# A Minibinder for Phosphohistidine Phosphatase

The starting design is a 78-residue minibinder that rests a strand, two helices and its C-terminus against a phosphohistidine phosphatase from Alphaproteobacteria.

Target sequence: MLTDLILFRHGKAVRPHEARDDFSRGLTPRGRLQAAAQASRLKEAGCDLQLALVSTALRAAETWDACRPVFPDAQVHLSRPLYLAAPSIYLNAAKTAKASRVMIIAHDPGLHELARSLMKGDTGQDRGQTSLREHLPTSGVAWFCADPEASSGFKLKQFWAPEPVSA

Starting binder: SSERIFRYRLASGTKVEIPEKDLPKLRKLASEYSKNKAQGNKAEAAKKEEALAKYFRKKGLNLTEEDIEEVVEELEDI

This is the structural model for those sequences.
Amino acid sequence: MLTDLILFRHGKAVRPHEARDDFSRGLTPRGRLQAAAQASRLKEAGCDLQLALVSTALRAAETWDACRPVFPDAQVHLSRPLYLAAPSIYLNAAKTAKASRVMIIAHDPGLHELARSLMKGDTGQDRGQTSLREHLPTSGVAWFCADPEASSGFKLKQFWAPEPVSA
Amino acid sequence: SSERIFRYRLASGTKVEIPEKDLPKLRKLASEYSKNKAQGNKAEAAKKEEALAKYFRKKGLNLTEEDIEEVVEELEDI
Repeated sequence: MLTDLILFRHGKAVRPHEARDDFSRGLTPRGRLQAAAQASRLKEAGCDLQLALVSTALRAAETWDACRPVFPDAQVHLSRPLYLAAPSIYLNAAKTAKASRVMIIAHDPGLHELARSLMKGDTGQDRGQTSLREHLPTSGVAWFCADPEASSGFKLKQFWAPEPVSA
Repeated sequence: SSERIFRYRLASGTKVEIPEKDLPKLRKLASEYSKNKAQGNKAEAAKKEEALAKYFRKKGLNLTEEDIEEVVEELEDI
């Protein structure tokens, strides 16, 4: 039974002229640092990750590489169907993965639309819903927990935008 | 209906909303803009910038060059 769903937008990627194609665009140094910091925030907040489902785009795979030291016991599945996928693809992948605490590292707009869908009917205290509804940045992390009282079946536990890199 | 929308708020405060069906075209324009600009192909980069600006003008948004740069980066970051 899926109890925790973490939506993790890949970190900042290199510009198109710096890579052979979109699929092969990897992370900038800033993107890697931000992804690692966000993984640490998850761990410090008590995330006990079992499985990462990761788009095969290089920027997503490298985001997981930055997160892996924080979650050494988590399994990883690199999945081509998650590349630029629709929200239903992300949700179905998590629900069928036979793990309770699952992270998805992937892309907008699908991840952001999934986050917005999961927050529908969440009328409780603002835990980042207002900010997340507006934008899910690169290296942004949205942690949802199962809630049978919620109309979507989930509620937002935490949302963190990455900290800006100092000038 | 449930057309999926890419949403972004510019530093100016302007909200940009792009239907998912338009993203492939706009991502291609953004990538071509960035590549031509990096290569010094000013005339071709200007054509791509104008194509992006025209798309948003049809939506009622008069984006500055700086706004277009922000949109290009967000489209690239998908």

The binder's first strand runs past target Pro109, Glu113 and His135, and its first helix covers target Pro16 and His17. Its acidic third helix meets target Lys12 and Arg15, leading the tail toward target His10. Nothing here is measured: all structures and effects on binding are a model's predictions.

## The first strand and the charged helices

Our calculations indicate that p.Arg7Tyr, p.Glu73Asp and p.Asp77Asn together strongly disfavor complex formation. On the strand, Tyr7 gives up the salt bridge to target Glu113, although binder Arg4 forms one. In the third helix, Asp73 stays paired with target Lys12, while Asn77 does not. Some packing on target prolines also disappears, but no single mutation can be blamed.

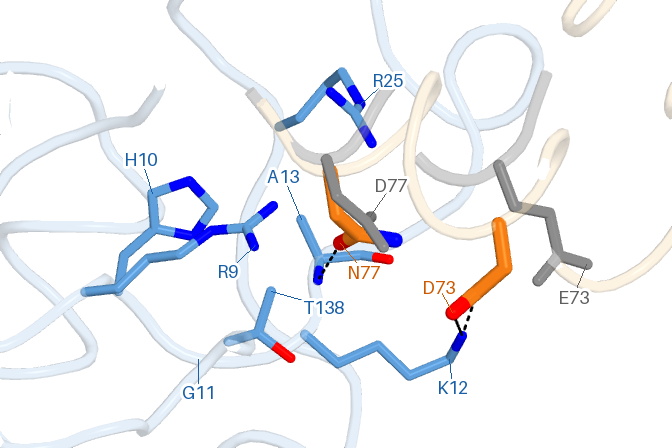
Mutations p.Asp77Asn and p.Glu73Asp near target Lys12 and Ala13, with old side chains gray, new ones orange and target residues blue. In every panel, a dashed line is a polar contact in that particular model; the discussion ignores those that don't recur across predictions.

If p.Phe6Leu and p.Asp77Asn are introduced into the starting design, the predicted verdict for binding is improvement. Leu6 only grazes target Pro109, where phenylalanine packed. Asn77 trades its salt bridge with target Lys12 for a hydrogen bond to the backbone of target Ala13. Binder Glu74 now pairs with target Arg9, and the backbone of binder Arg7 bonds to target His135, which may compensate. This mutant becomes the baseline, the design that receives subsequent mutations.

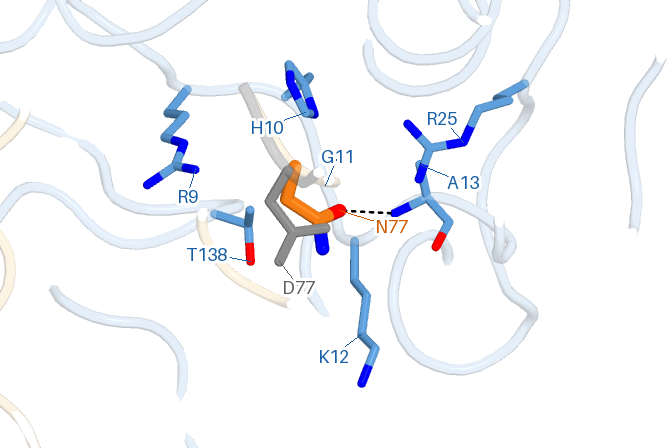
Mutation p.Asp77Asn among target Arg9, His10, Lys12 and Ala13.

The predicted outcome of p.Arg27Glu with p.Glu73Arg is a greatly destabilized complex. The mutant cannot be placed reliably, so its contacts are unknown. In the baseline, these helix residues form salt bridges with target Asp22 and Lys12, respectively, and reversing their charges plausibly turns both attractions into repulsions.

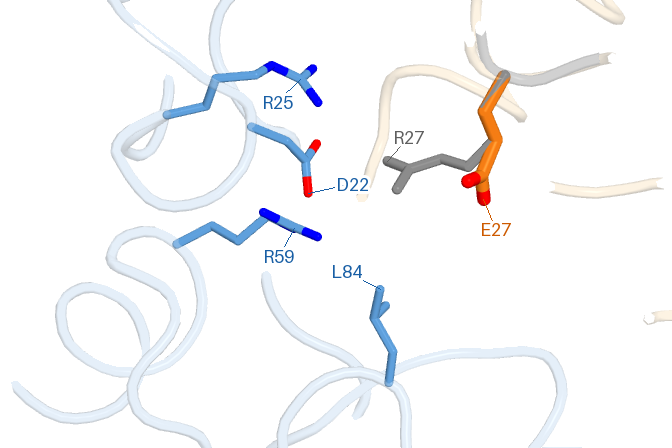
Mutation p.Arg27Glu, laid onto the baseline pose, near target Asp22, Arg25 and Arg59.

## The N-terminal loop and its neighbors across the interface

The binder is altered by p.Arg4Tyr, p.Arg7Tyr and p.Lys25Tyr, and its predicted grip tightens. In the N-terminal loop, Tyr4 keeps arginine's packing on target Ala86, Pro87 and Glu113 and adds Pro109 and Gly110. An aromatic ring probably suits this largely nonpolar patch. Tyr7 loses the salt bridge to target Glu113 but removes a positive charge beside target Arg116. Position 25, in the first helix, makes no lasting contact either way. All three mutations enter the baseline.

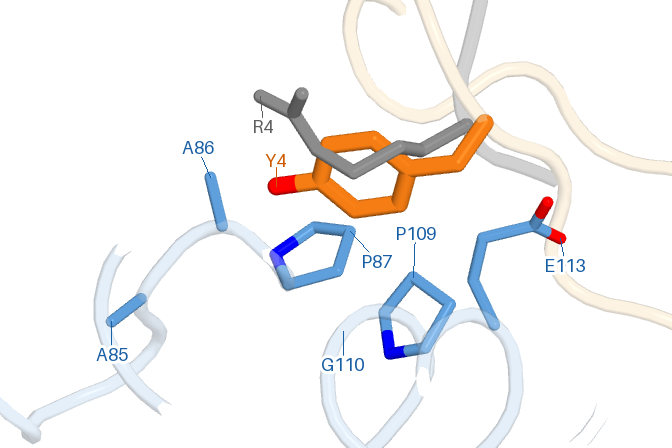
Mutation p.Arg4Tyr beside target Ala86, Pro87, Pro109 and Gly110.

Our calculations indicate that p.Asn77Asp with p.Ile78Leu is roughly neutral toward complex formation. Asp77 recovers the salt bridge to target Lys12 and surrenders the bond to target Ala13. The terminal Leu78 keeps its backbone hydrogen bonds and adds packing on target Asp108 and Pro109. These exchanges appear to balance, and the baseline stands.

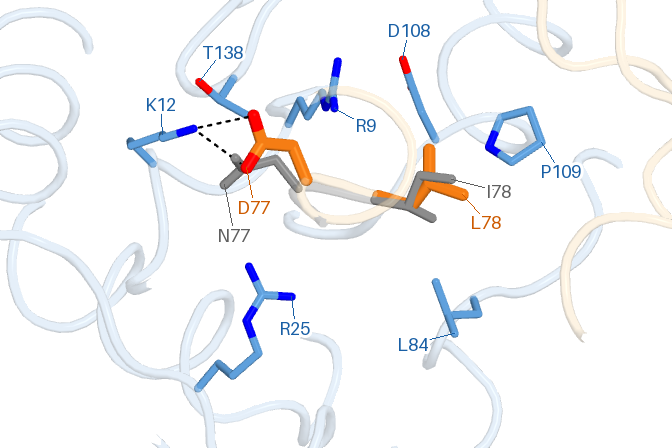
Mutations p.Asn77Asp and p.Ile78Leu with target Lys12, Asp108 and Pro109.

If p.Tyr4Arg and p.Ala46Gln are introduced, the expected verdict for binding is severe impairment. Arg4 lacks the ring's packing on target Pro109 and Gly110. Position 46, in the second helix, has no stable target contact before or after, so losing tyrosine is the likelier cause.

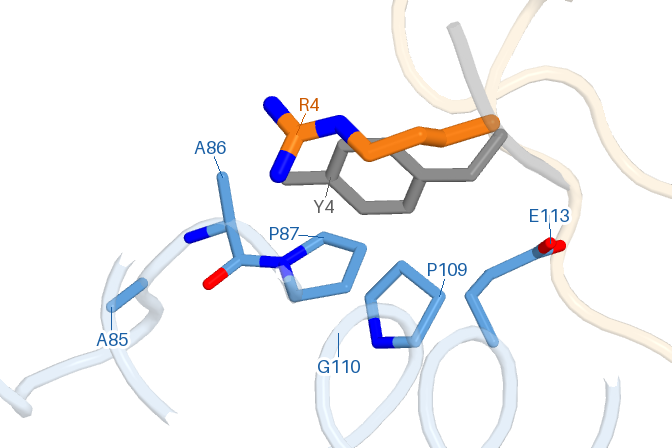
Mutation p.Tyr4Arg beside target Pro87, Pro109 and Gly110.

The computed outcome of p.Arg9Ala, p.Lys35Arg and p.Glu74Asp is a much less stable complex, with no trustworthy arrangement. Alanine cannot preserve the strand's salt bridge to target Glu134, and the shorter Asp74 may fail to reach target Arg9. Arg35 could also disturb the first helix's packing on target Pro16 and His17. These possibilities cannot be separated.

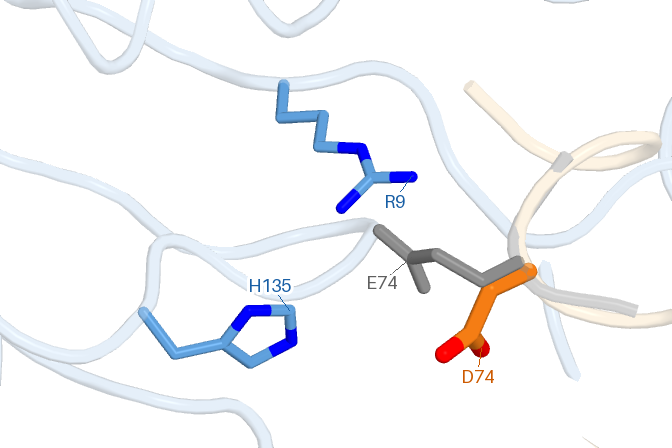
Mutation p.Glu74Asp, laid onto the baseline pose, near target Arg9 and His135.

The binder is altered by p.Tyr4Arg, p.Ser34Gly and p.Ile78Leu, and its modelled grip loosens sharply. Arg4 again leaves target Pro109 and Gly110, despite bonding to the backbone of target Ala85. Gly34 loses serine's hydrogen bond to target Arg15 and may make the first helix more flexible. A new backbone bond from Leu78 to target His107 apparently cannot compensate.

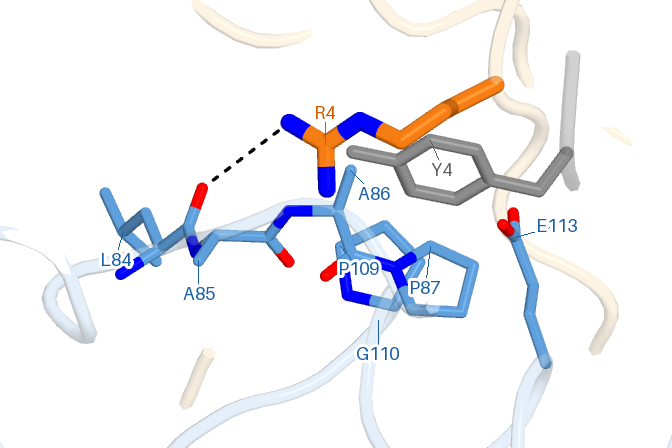
Mutation p.Tyr4Arg with target Ala85, Ala86, Pro87 and Pro109.

## The third helix and the tail

Our calculations indicate that p.Tyr8Ile, p.Ala46Gln and p.Glu73Asp together favor complex formation. On the strand, Ile8 merely brushes target His135, where tyrosine packed. Gln46 makes no lasting contact, and Asp73 preserves the salt bridge to target Lys12. Binder Arg9 now packs on target His135, while binder Ile5 and Tyr7 gain hydrogen bonds to target Glu113 and Arg116, respectively. Other contacts vanish, including that of binder Tyr4 with target Gly110, so the gain is only partly explained. All three mutations are carried forward.

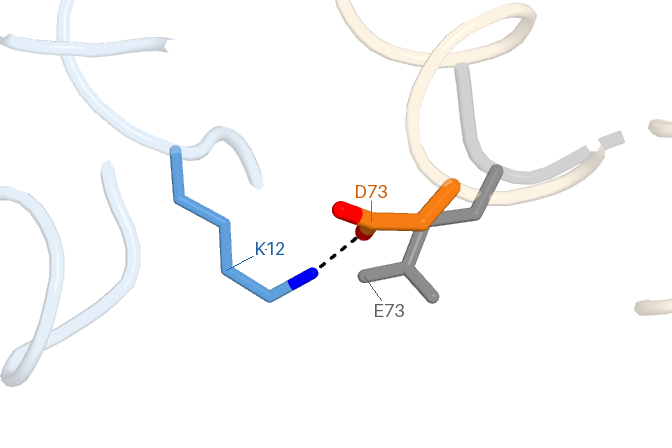
Mutation p.Glu73Asp beside target Lys12.

If p.Tyr7Glu, p.Val72Gln and p.Ile78Tyr are introduced, the predicted verdict for binding is severe impairment. No dependable binding geometry emerges. Glu7 removes a ring that packed on target His112 and Arg116, while bulky Tyr78 might displace the tail's backbone from target His10 and Arg59. Val72, in the third helix, had only skimmed target Arg15.

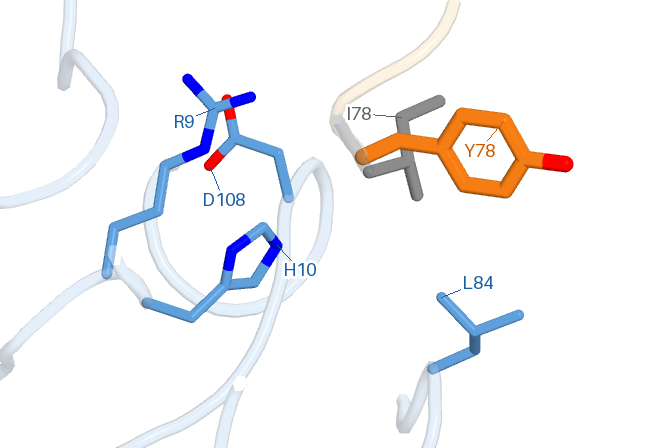
Mutation p.Ile78Tyr among target Arg9, His10, Leu84 and Asp108.

The predicted outcome of p.Ser34Tyr with p.Glu76Trp is a destabilized complex. Both rings find packing: Tyr34 on target Arg15 and Pro16, where serine made little contact, and Trp76 on target Pro16, Asp22 and Arg25. However, the third helix loses its salt bridge to target Arg15, suggesting that charge pairing matters more here than added bulk.

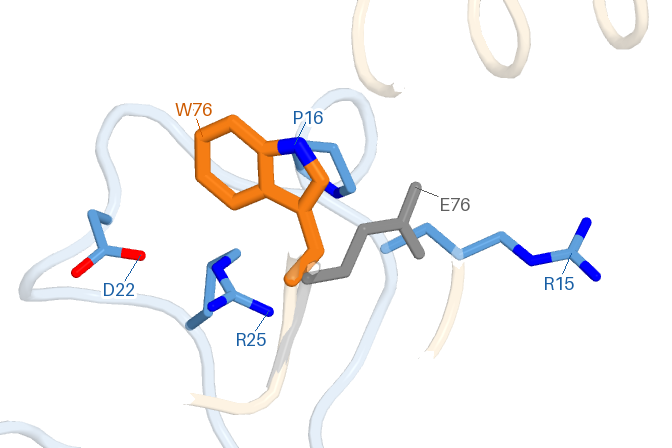
Mutation p.Glu76Trp near target Arg15, Pro16, Asp22 and Arg25.

The binder is altered by p.Glu74Tyr, p.Asn77Gln and p.Ile78Asn, and its computed grip weakens greatly. Tyr74 loses the salt bridge to target Arg9 and the hydrogen bond to target His135. Gln77 loses a backbone bond to target His10, and binder Arg27 no longer pairs with target Asp22. These losses seem to outweigh new hydrogen bonds from Asn78 to target Arg25, Arg59 and His107.

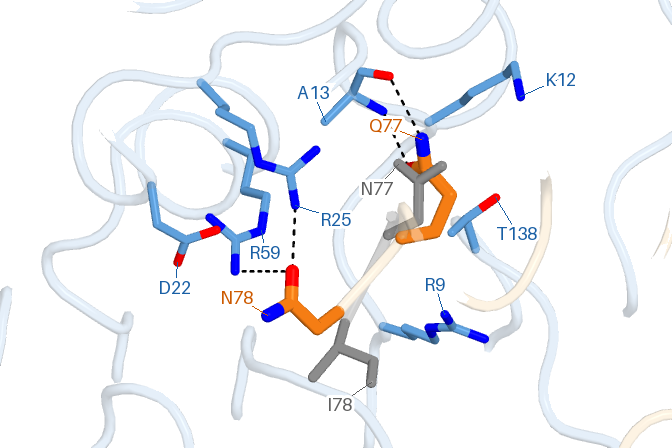
Mutations p.Asn77Gln and p.Ile78Asn with target Lys12, Arg25 and Arg59.

## The strands and their surroundings

Our calculations indicate that p.Leu6Tyr, p.Lys35Glu and p.Asp73Gly strongly disfavor complex formation, leaving the binder's placement uncertain. Glycine cannot pair with target Lys12 and tends to weaken helices. Tyr6 replaces a light contact with target Asp108 and Pro109, and Glu35 reverses a charge beside target His17; either might contribute.

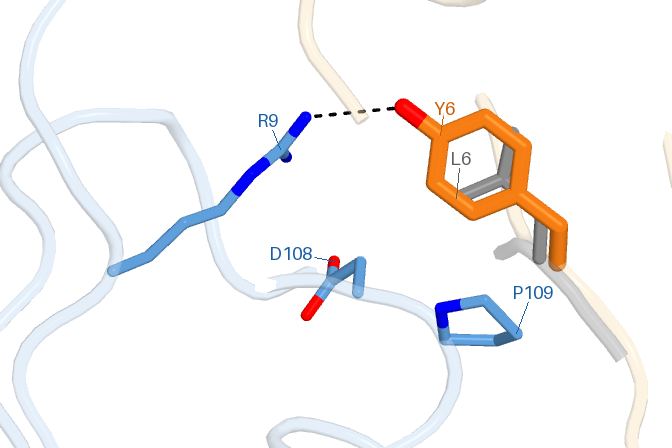
Mutation p.Leu6Tyr near target Arg9, Asp108 and Pro109.

If p.Tyr4Phe, p.Ile8Arg and p.Ala38Ser are introduced, the expected verdict for binding is substantial impairment. The contacts do not readily explain it. Phe4 keeps tyrosine's packing partners, Ser38 in the first helix still rests on target His17, and Arg8 gains a hydrogen bond to target His135. Indirect losses, such as the bond from binder Tyr7 to target Arg116, may matter.

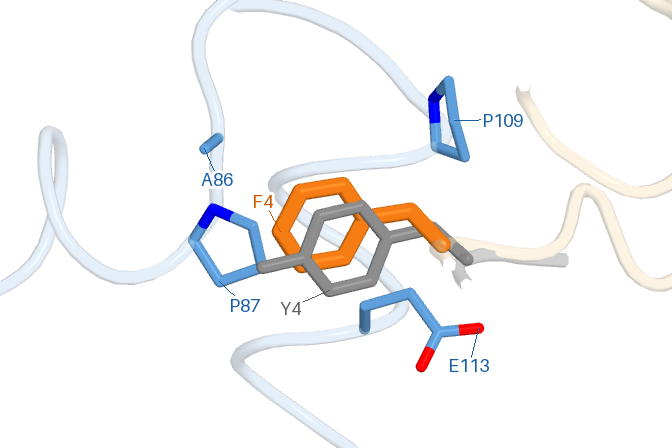
Mutation p.Tyr4Phe beside target Ala86, Pro87, Pro109 and Glu113.

The computed outcome of p.Arg9His, p.Lys15His and p.Glu74Tyr is a greatly destabilized complex whose geometry is unresolved. In the baseline, strand residues Arg9 and Lys15 both pair with target Glu134, and binder Glu74 pairs with target Arg9. Tyrosine and the mostly neutral histidines probably cannot sustain these salt bridges.

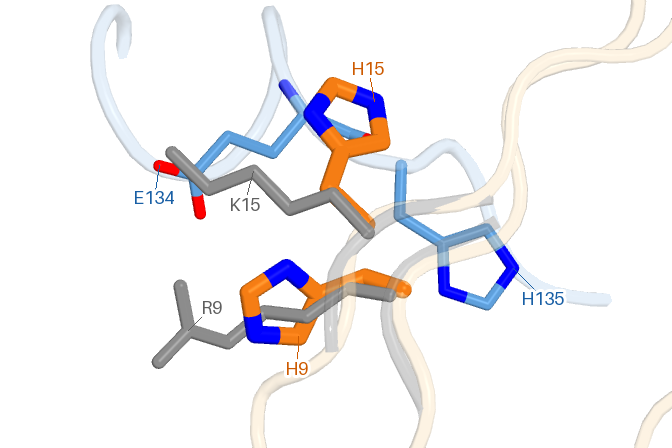
Mutations p.Arg9His and p.Lys15His, laid onto the baseline pose, near target Glu134 and His135.

## The whole interface

The best design is the baseline established by p.Tyr8Ile, p.Ala46Gln and p.Glu73Asp. It also carries p.Arg4Tyr, p.Phe6Leu, p.Arg7Tyr, p.Lys25Tyr and p.Asp77Asn. It is predicted to be far better than the starting design, with a confidently modelled interface.

Final binder: SSEYILYIRLASGTKVEIPEKDLPYLRKLASEYSKNKAQGNKAEAQKKEEALAKYFRKKGLNLTEEDIEEVVDELENI

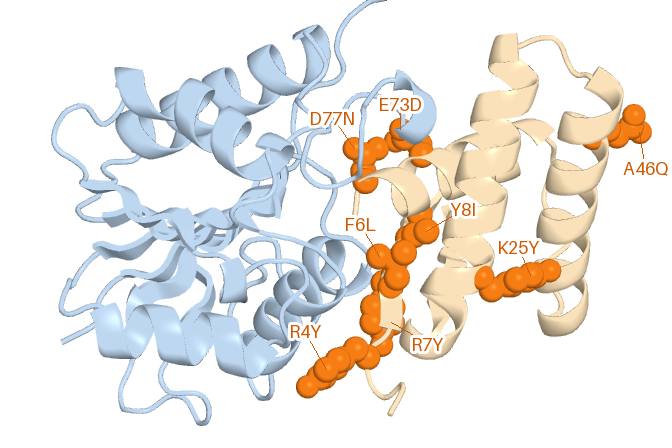
The final complex, with the target pale blue, the binder pale orange and side chains that differ from the start as orange spheres.

The predictions favor tyrosine at binder position 4, against target Pro87 and Pro109, and at position 7, against target His112 and Arg116. They favor positive side chains at binder positions 9 and 15 for target Glu134, and at 27 for target Asp22. Acids at binder positions 73, 74 and 76 complement target Lys12, Arg9 and Arg15, respectively. The tail holds largely through its backbone, with Asn77–Ile78 and Asp77–Leu78 faring similarly.

The predictions disfavor removing or reversing those paired charges, exchanging them for aromatic bulk, and placing glycine in the contacting helices. Because every mutant combines mutations, each preference for a single position remains an inference.